The target is a DUF6265 domain-containing protein from Bacteroidota, or possibly one domain of it.

Target sequence: MKYIWIIFILIAGNSVSTYAQDTVKKGSFKDISFIEGNWKASMPEGRIIEAVWLAPAEDSMLGMMRMMNGKKTDLYEILAYELTEKGLVSLVKHFKPGLLGQEEINNPNQYLFVEAGKNYAIFQNISGDLRILYEKRSMGKFAIARGNQENGKWIFKDLFVFNKE

The site lies mostly on β-strands, and the binder is a nanobody that meets it with all three CDR loops.

Starting nanobody: QVQLQESGGGLVQAGGSLRLSCAASGSTSSILTMGWYRQAPGKEREFVAGILGEFFTGYADSVKGRFTISRDNDTVYLQMNSLKPEDTAVYYCAADKYDDWGDLSKDAYWGQGTQVTVSS

Modelled complex:
């Protein structure tokens, strides 16, 4: 059941208490440090996602995924996380085999940092209707989940659940 | 822009099968996710099946084991077997630029729909 793992995160309170001149939380690589390493997600019917996130450099963090059905590659993803004047951003591009890019050449999918806690970080797309949750589940396990608003609440559903290699 | 065109709907007896198709045209290189939604009279539109890339699929519980989604580049298919009267609805094709298993962004593209009617 794809939707059994609905995680409700009620994190509106911090944003409403900001001072008049504070508009954006910045974020840092420490907020996502738990994703560093080599990871594998096993999905039904022999589907596999292999992923790696390198340790951050001064101003960027890099990750990638290879999505497979058995031995056959379906998609590659390249993920970059960059410190900007507006805070931490997540940038994603997708490629078919042959590195055939899906997004327009200069227009990656972009997500801005929203907030983080001890075991999670949340990013939001530019349009504001979609969130991405990175959540540490246990030692050697984390998830990436997509959030949509339902009745004024963010409802998150797992996209990928990774186990450390 | 992306345009989506559904086909393959129609009238079928309970227990029968139909195969829906949806072809995307226009600026299709950015399409990551395609899927099928349905709306019965007087009900909200609901997710049926979705596919990320060509192999990563998800299904609503009500159709698991009976429906199969598949994709070949910019064309998505829905094979519907063991149809029930409660499967009667307008079926909509959708496409999105984000990774997903059944939810769509507000930037998603939608087809005009194709009627599926299952008689008892």
């Amino acid at each position: 059941m794809k939707y059994i793992w609905i995680i409700f995160i009620l994190i509106a309170g911090n944003s409403v208490s900001t001072y008049a001149q504070d508009t954006v939380k910045k974020g840092s690589f420490k907020d996502i440090s738990f994703i560093e390493g080599n990871w594998k997600a096993s999905m039904p019917e022999g589907r596999i996602i292999e992923a790696v996130w390198l340790a951050p450099a001064e101003d960027s963090m890099l990750g990638m995924m290879r999505m497979m059905n058995g031995k056959k590659t379906d998609l590659y993803e390249i993920l970059a996380y960059e410190l900007t004047e507006k805070g931490l951003v997540s940038l994603v591009k997708h490629f078919k085999p042959g590195l055939l890019g899906q997004e327009e050449i200069n227009n990656p999918n972009q997500y801005l940092f929203v907030e983080a806690g001890k075991n999670y970080a949340i990013f939001q797309n530019i349009s504001g209707d979609l969130r991405i949750l990175y959540e540490k589940r246990s030692m050697g396990k984390f998830a990436i989940a997509r959030g949509n608003q339902e009745n004024g609440k963010w409802i998150f559903k797992d996209l990928f659940v990774f186990n450390k290699e | 822009q992306v345009q989506l065109q559904e086909s393959g709907g129609g009238l079928v007896q309970a227990g029968g099968s139909l195969r829906l198709s949806c072809a995307a045209s226009g600026s299709t290189s950015s399409i990551l996710t395609m899927g099928w939604y349905r709306q019965a009279p007087g009900k909200e539109r609901e997710f049926v099946a979705g596919i990320l890339g060509e192999f990563f699929t998800g299904y609503a519980d009500s159709v698991k084991g009976r429906f199969t989604i598949s994709r070949d580049n910019d064309t998505v298919y829905l094979q519907m077997n063991s149809l029930k009267p409660e499967d009667t609805a307008v079926y909509y094709c959708a496409a999105d630029k984000y990774d997903d298993w059944g939810d769509l962004s507000k930037d998603a593209y939608w087809g005009q729909g194709t009627q599926v009617t299952v008689s008892s």

The target offers hydrophobic side chains (Met43, Ile49, Met67, Leu159) among charged ones (Asp74, Glu77, Arg146, Lys157). At the start, CDR1 lies against target Gln102, CDR2 covers the region around target Met67 and Asp74, and CDR3 reaches target Tyr111 and Arg146. All structures and shifts in binding here are computed predictions, not measurements. Each mutant is built on, and compared with, the best design so far, called the parent.

## Mutant 1

Gly58Arg/Lys97Arg/Tyr98Gly/Lys106Asp is predicted to be deleterious. In the parent, binder Tyr98 rests against target Asn109, Tyr111 and Leu130 and hydrogen-bonds to target Asn125, side-chain contacts that glycine cannot make. Binder Lys106 lies against target Asp129, which could repel an aspartate. Binder Gly58 has no steady contact, and Lys97 bonds through its backbone. The mutant cannot be placed reliably, so these explanations are inferences.

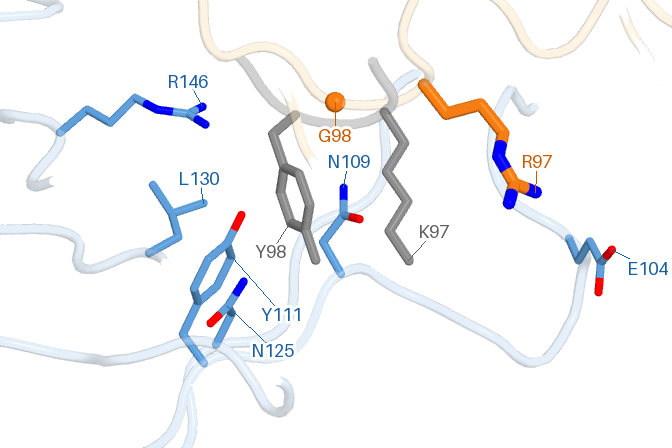
Tyr98Gly and Lys97Arg near target Asn109, Tyr111, Asn125 and Leu130, with old side chains gray, new ones orange and target residues blue. In every panel, a dashed line is a polar contact in that particular model; a bond that most other predictions lack is treated as absent in the text.

## Mutant 2

With Gly58Asn alone, the modelled interface improves, and this becomes the parent. Neither residue makes steady contact with the target from this CDR2 position, so the contacts do not explain the gain.

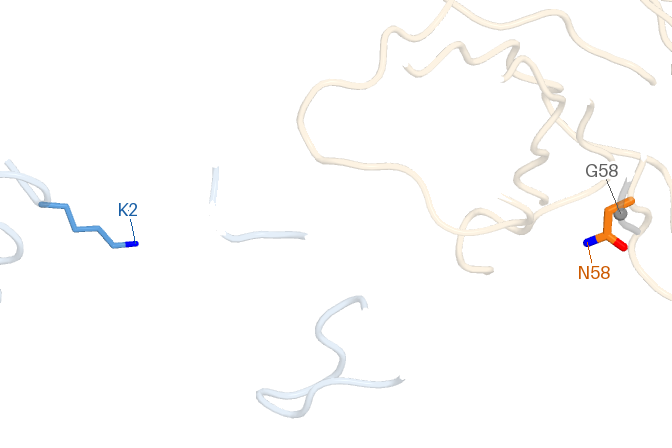
Gly58Asn, shown with target Lys2.

## Mutant 3

Gly53Asn is strongly disfavored by the calculation. This CDR2 glycine only grazes target Asp74 and Leu75. A side chain might crowd them or alter the loop, but there is no dependable model of the complex to check.

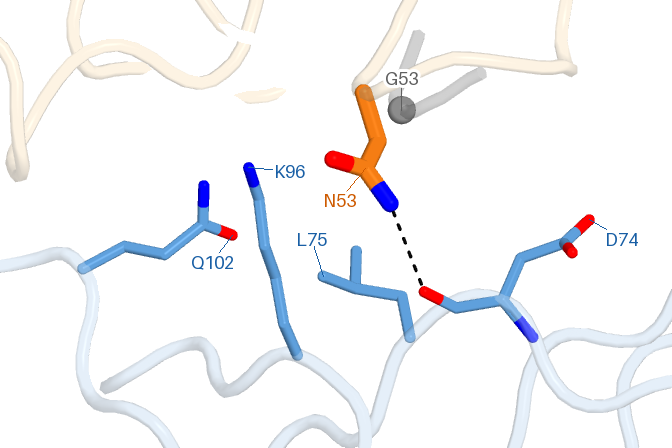
Gly53Asn beside target Asp74, Leu75, Lys96 and Gln102.

## Mutant 4

Ile31Glu/Tyr98Leu is predicted to be very damaging, and its position on the target is uncertain. Ile31 in CDR1 makes only slight contact with target Gln102. Leucine keeps binder position 98 hydrophobic but lacks the ring that meets target Tyr111 and the hydroxyl suited to target Asn125. That loss is a plausible cause, although the new charge may also matter.

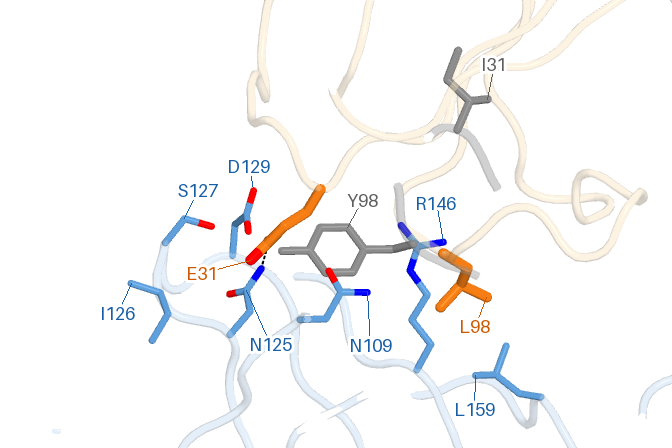
Tyr98Leu and Ile31Glu, with target Asn109, Asn125, Asp129 and Arg146.

## Mutant 5

Gly53Asn/Leu104Phe is predicted to be neutral, so the parent stays. Unlike glycine, binder Asn53 hydrogen-bonds to the backbone and side chain of target Asp74 and sits against target Leu75. In CDR3, Phe104 remains marginal, like the leucine, while Asp107 gains a hydrogen bond to target Ser127. These contacts do not reveal why Asn53 is tolerated with Phe104 but not alone.

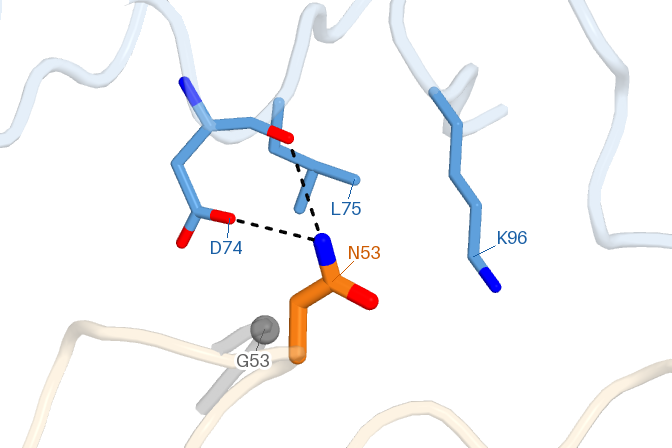
Gly53Asn with target Asp74, Leu75 and Lys96.

## Mutant 6

The modelled interface deteriorates sharply with Phe56Tyr/Asp103Leu/Leu104Phe/Ser105Met. Phe56 in CDR2 nestles among target Met43, Arg47, Ile49, Met67 and Met68, a largely nonpolar patch where a hydroxyl may be costly to bury. Leucine at binder position 103 cannot keep the aspartate's salt bridge to target Lys157. Either could contribute, but no trustworthy pose emerges.

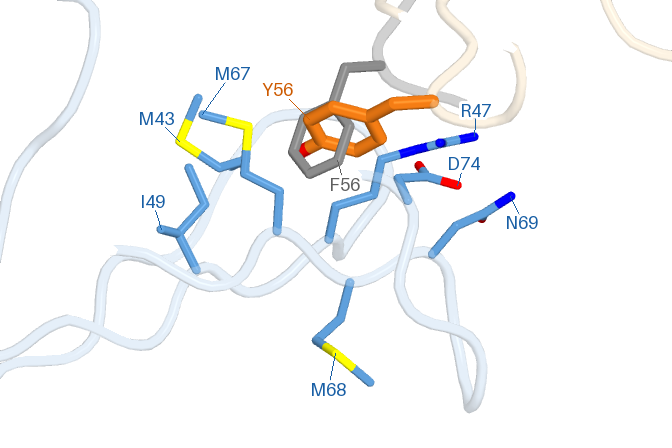
Phe56Tyr among target Met43, Arg47, Ile49, Met67 and Met68.

## Mutant 7

Leu32Tyr/Asp96Lys/Tyr98His/Leu104Met is predicted to be very harmful, leaving the binding mode unresolved. Leu32 in CDR1 fits against target His94 and Gln102, where tyrosine may be too bulky. Binder Lys96 would bring a positive charge near target Arg146, and histidine may be too short to replace binder Tyr98. Their effects cannot be separated.

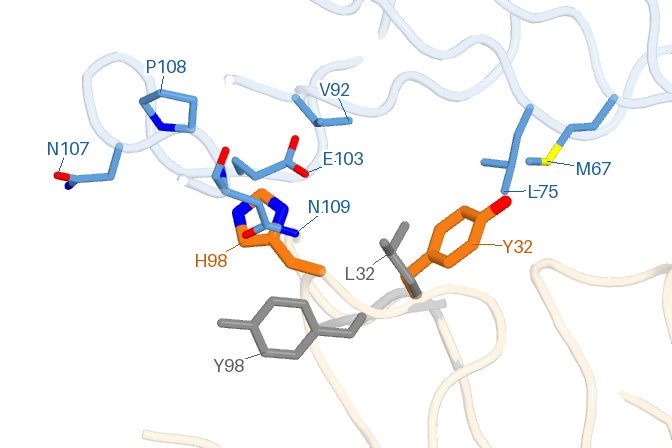
Tyr98His and Leu32Tyr laid onto the parent's pose, with target Met67, Leu75, Glu103 and Asn109.

## Mutant 8

On its own, Leu104Phe is predicted to be harmless but brings no gain, and the parent is kept. The leucine brushes target Arg146 and Asn148, and the phenylalanine only Arg146, which suggests a peripheral position with room to spare.

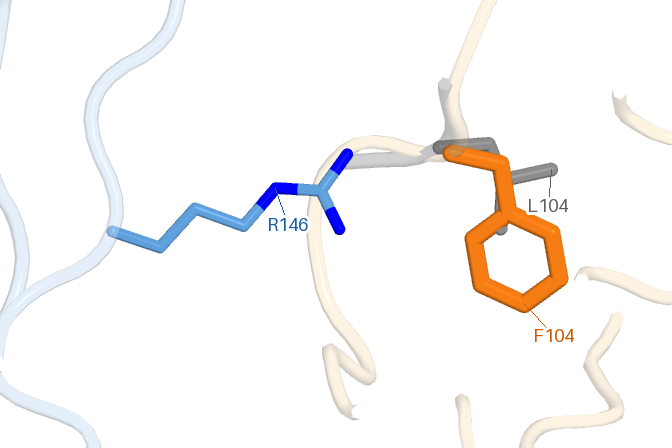
Leu104Phe next to target Arg146.

## Mutant 9

The calculation strongly disfavors Leu32Phe/Tyr98Glu and finds no convincing placement. Phenylalanine enlarges the binder side chain that meets target His94. Glutamate puts a charge where the binder's tyrosine ring lay against target Tyr111 and Leu130, probably a poor match for that surface.

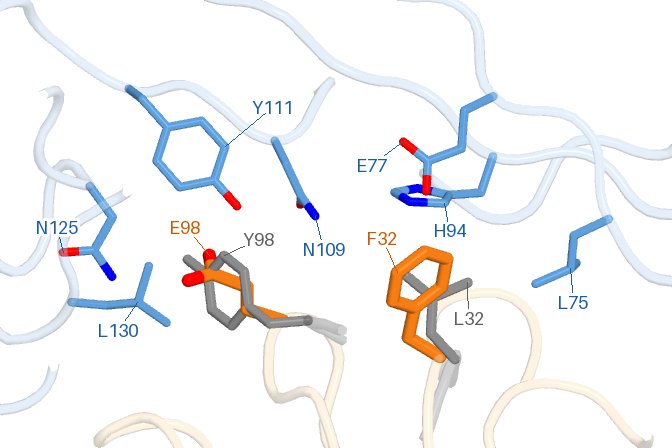
Leu32Phe and Tyr98Glu laid onto the parent's pose, with target His94, Tyr111, Asn125 and Leu130.

## Mutant 10

Ser30Gly/Leu104Phe is predicted to be advantageous, and both changes are carried forward. Since Leu104Phe alone is neutral, the gain points to Ser30Gly, at least in this pairing. Gly30 keeps the serine's backbone hydrogen bond to target Gln102, and its flexibility may let CDR1 settle differently.

Elsewhere, binder Ser29 and Asn73 gain hydrogen bonds to target Glu104 and Lys96, respectively, and binder Asp100 replaces Trp101 against target Leu159. Binder Asp99 loses its backbone bond to target Arg146, and binder Asp103 its packing against target Asn148.

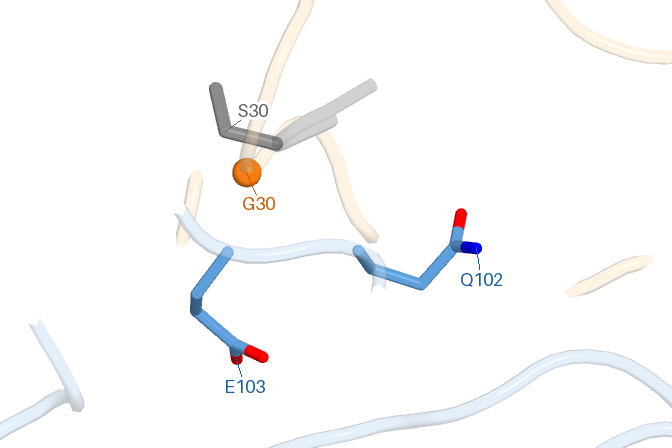
Ser30Gly beside target Gln102 and Glu103.

## Mutant 11

Gly53Tyr/Tyr98Phe is predicted to be highly deleterious. Phenylalanine retains the ring at binder position 98 but cannot make the side-chain hydrogen bond to target Asn125. Tyrosine at binder position 53 adds considerable bulk near target Asp74 and Leu75. Without a reliable structure, either remains a possible cause.

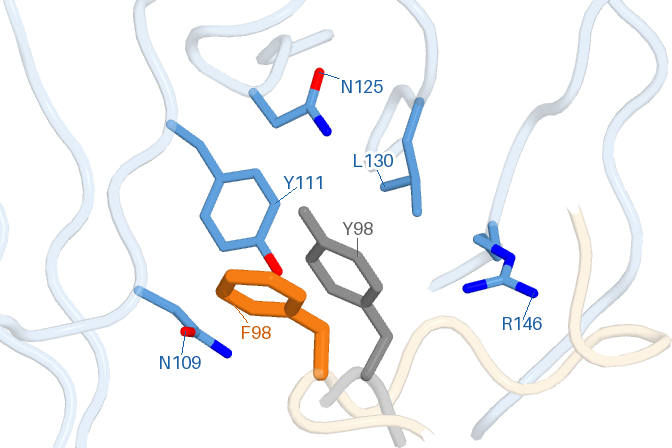
Tyr98Phe laid onto the parent's pose, with target Tyr111, Asn125 and Leu130.

## Mutant 12

Gly53Asn, now on the parent carrying Gly30 and Phe104, is disfavored by the calculation. The asparagine again bonds to target Asp74, and CDR3 gains hydrogen bonds to target Ser127 and Asp129. However, binder Asn73 and Asp103 lose theirs to target Lys96 and Asn148, respectively. Attractive local contacts may come at a price elsewhere.

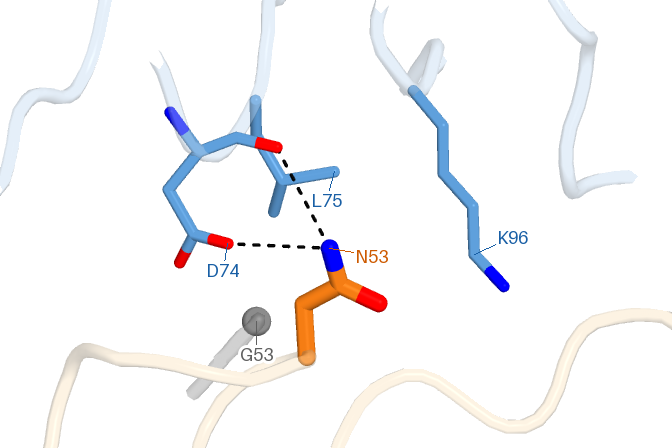
Gly53Asn near target Asp74, Leu75 and Lys96.

## Mutant 13

With Ser29Ala/Tyr98Phe, the modelled interface deteriorates greatly and the pose becomes uncertain. Each change removes just a hydroxyl. In the parent, binder Ser29 hydrogen-bonds to target Glu104 and binder Tyr98 to target Asn125, so at least one of these bonds probably matters.

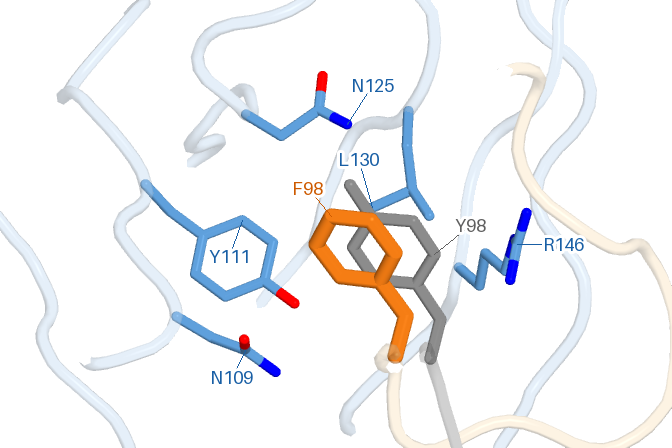
Tyr98Phe with target Asn109, Tyr111, Asn125 and Leu130.

## Mutant 14

Ser29Gly/Gly53Asn/Asp99Ile/Lys106Leu is predicted to be beneficial and becomes the parent. Asp99 in CDR3 sat near the like-charged target Glu77, whereas isoleucine leans on target Met67 and bonds through its backbone to target Arg146. Exchanging repulsion for hydrophobic contact is a reasonable explanation, though no mutant isolates it.

Binder Asn53 hydrogen-bonds to target Asp74, and binder Asn58 now touches target Arg47. The backbone of binder Phe55 switches its bond from target Arg47 to Asn69, and that of binder Phe56 gains one to target Asp74. Binder Gly29 gives up the bond to target Glu104, and binder Leu106 has no steady contact. That the serine's bond can go here hints that Tyr98Phe is the costlier change in mutant 13.

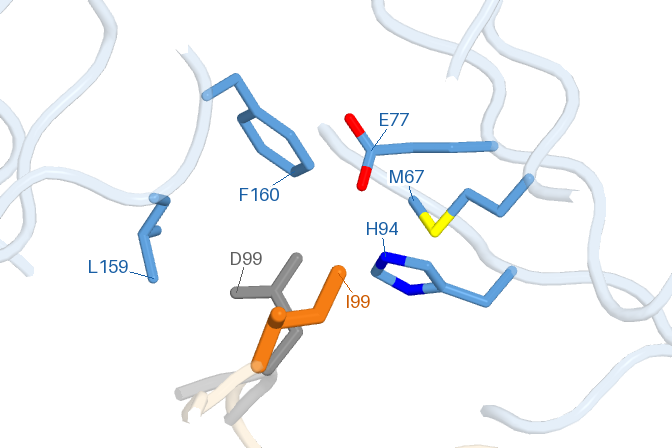
Asp99Ile among target Met67, Glu77, His94, Leu159 and Phe160.

## Mutant 15

Leu52Tyr/Phe56Tyr/Asn58Ser/Asp103Gly is predicted to be severely damaging, with no well-defined complex. Binder Leu52 contacts target Met67 and Leu75, so both new tyrosines would bring hydroxyls to largely nonpolar surfaces. Serine shortens the side chain touching target Arg47, and glycine forfeits the salt bridge to target Lys157. Any of these could contribute.

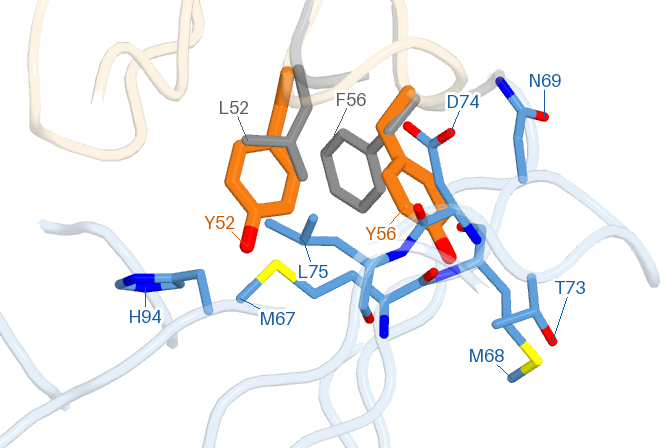
Phe56Tyr and Leu52Tyr laid onto the parent's pose, with target Met67, Met68, Asp74 and Leu75.

## Mutant 16

Gly30Ile/Phe56Trp is heavily disfavored by the calculation. Branched isoleucine may restrict the CDR1 backbone that bonds to target Gln102, and tryptophan may overfill the phenylalanine's place by target Ile49 and Met67. Both ideas rest on the parent's structure, since the mutant's is unreliable.

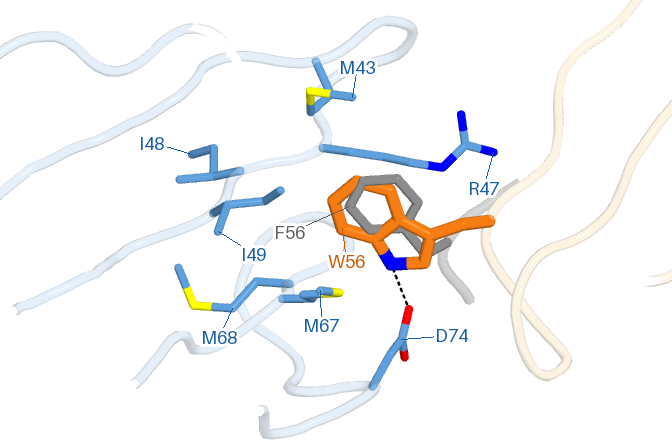
Phe56Trp among target Met43, Arg47, Ile49 and Met67.

## Mutant 17

Lys97Asn/Ser105Trp is predicted to be very harmful. In CDR3, Lys97 now only skims target Asn109, while Ser105 hydrogen-bonds to target Arg146. Tryptophan could break that bond and crowd the loop, though no credible pose confirms this.

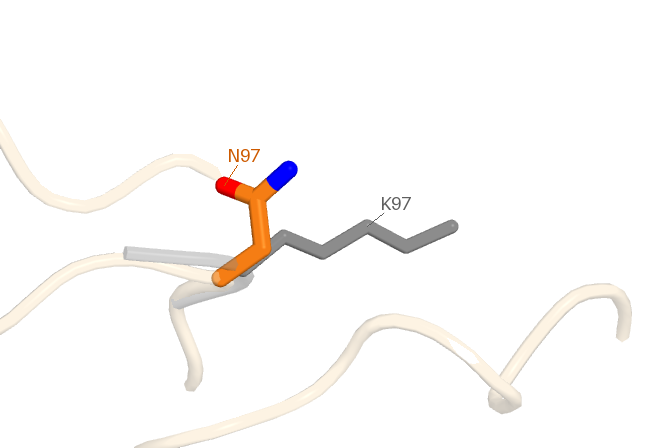
Lys97Asn laid onto the parent's pose, with no target residue close enough to draw.

## What the target asks of a binder

The best design is mutant 14, which differs from the start by Ser29Gly/Ser30Gly/Gly53Asn/Gly58Asn/Asp99Ile/Leu104Phe/Lys106Leu. The calculation favors it greatly over the starting nanobody, with moderate confidence in its interface.

Final nanobody: QVQLQESGGGLVQAGGSLRLSCAASGSTGGILTMGWYRQAPGKEREFVAGILNEFFTNYADSVKGRFTISRDNDTVYLQMNSLKPEDTAVYYCAADKYIDWGDFSLDAYWGQGTQVTVSS

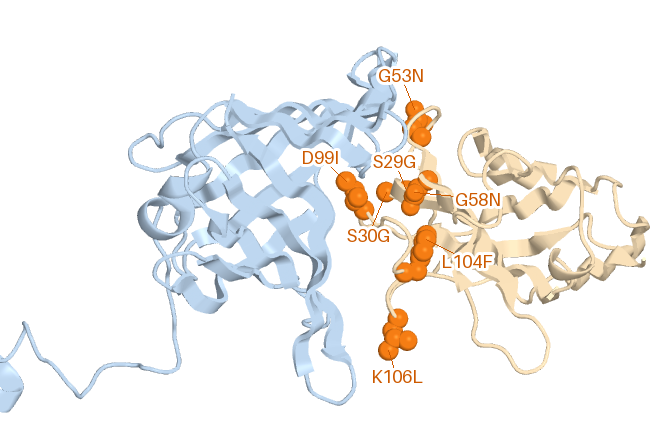
The final complex, with the target pale blue, the binder pale orange and side chains that differ from the start as orange spheres.

The predictions favor a hydrophobic center: binder Leu52, Phe56 and Ile99 around target Met67, binder Trp101 on target Met43, Leu159 and Phe160, and binder Leu32 on target His94. They also favor tyrosine at binder position 98, with a ring for target Tyr111 and Leu130 and a hydroxyl for target Asn125. Every mutant replacing binder Leu32, Phe56, Tyr98 or Asp103 is disfavored, although each carries other changes too.

Around this center, the favored design pairs binder Asp96 and Asp100 with target Arg146, and binder Asp103 with target Lys157. Backbone hydrogen bonds hold CDR2 to target Asp74 and binder Gly30 to target Gln102. Asparagine is predicted to help at binder position 58, but at position 53 it is accommodated only in some combinations.

The predictions argue against larger or more polar side chains at binder positions 32, 52 and 56, against losing the ring or hydroxyl at 98, and against removing the acids that face target Arg146 and Lys157. At binder position 99, near target Glu77, they lean toward a nonpolar side chain over an acid.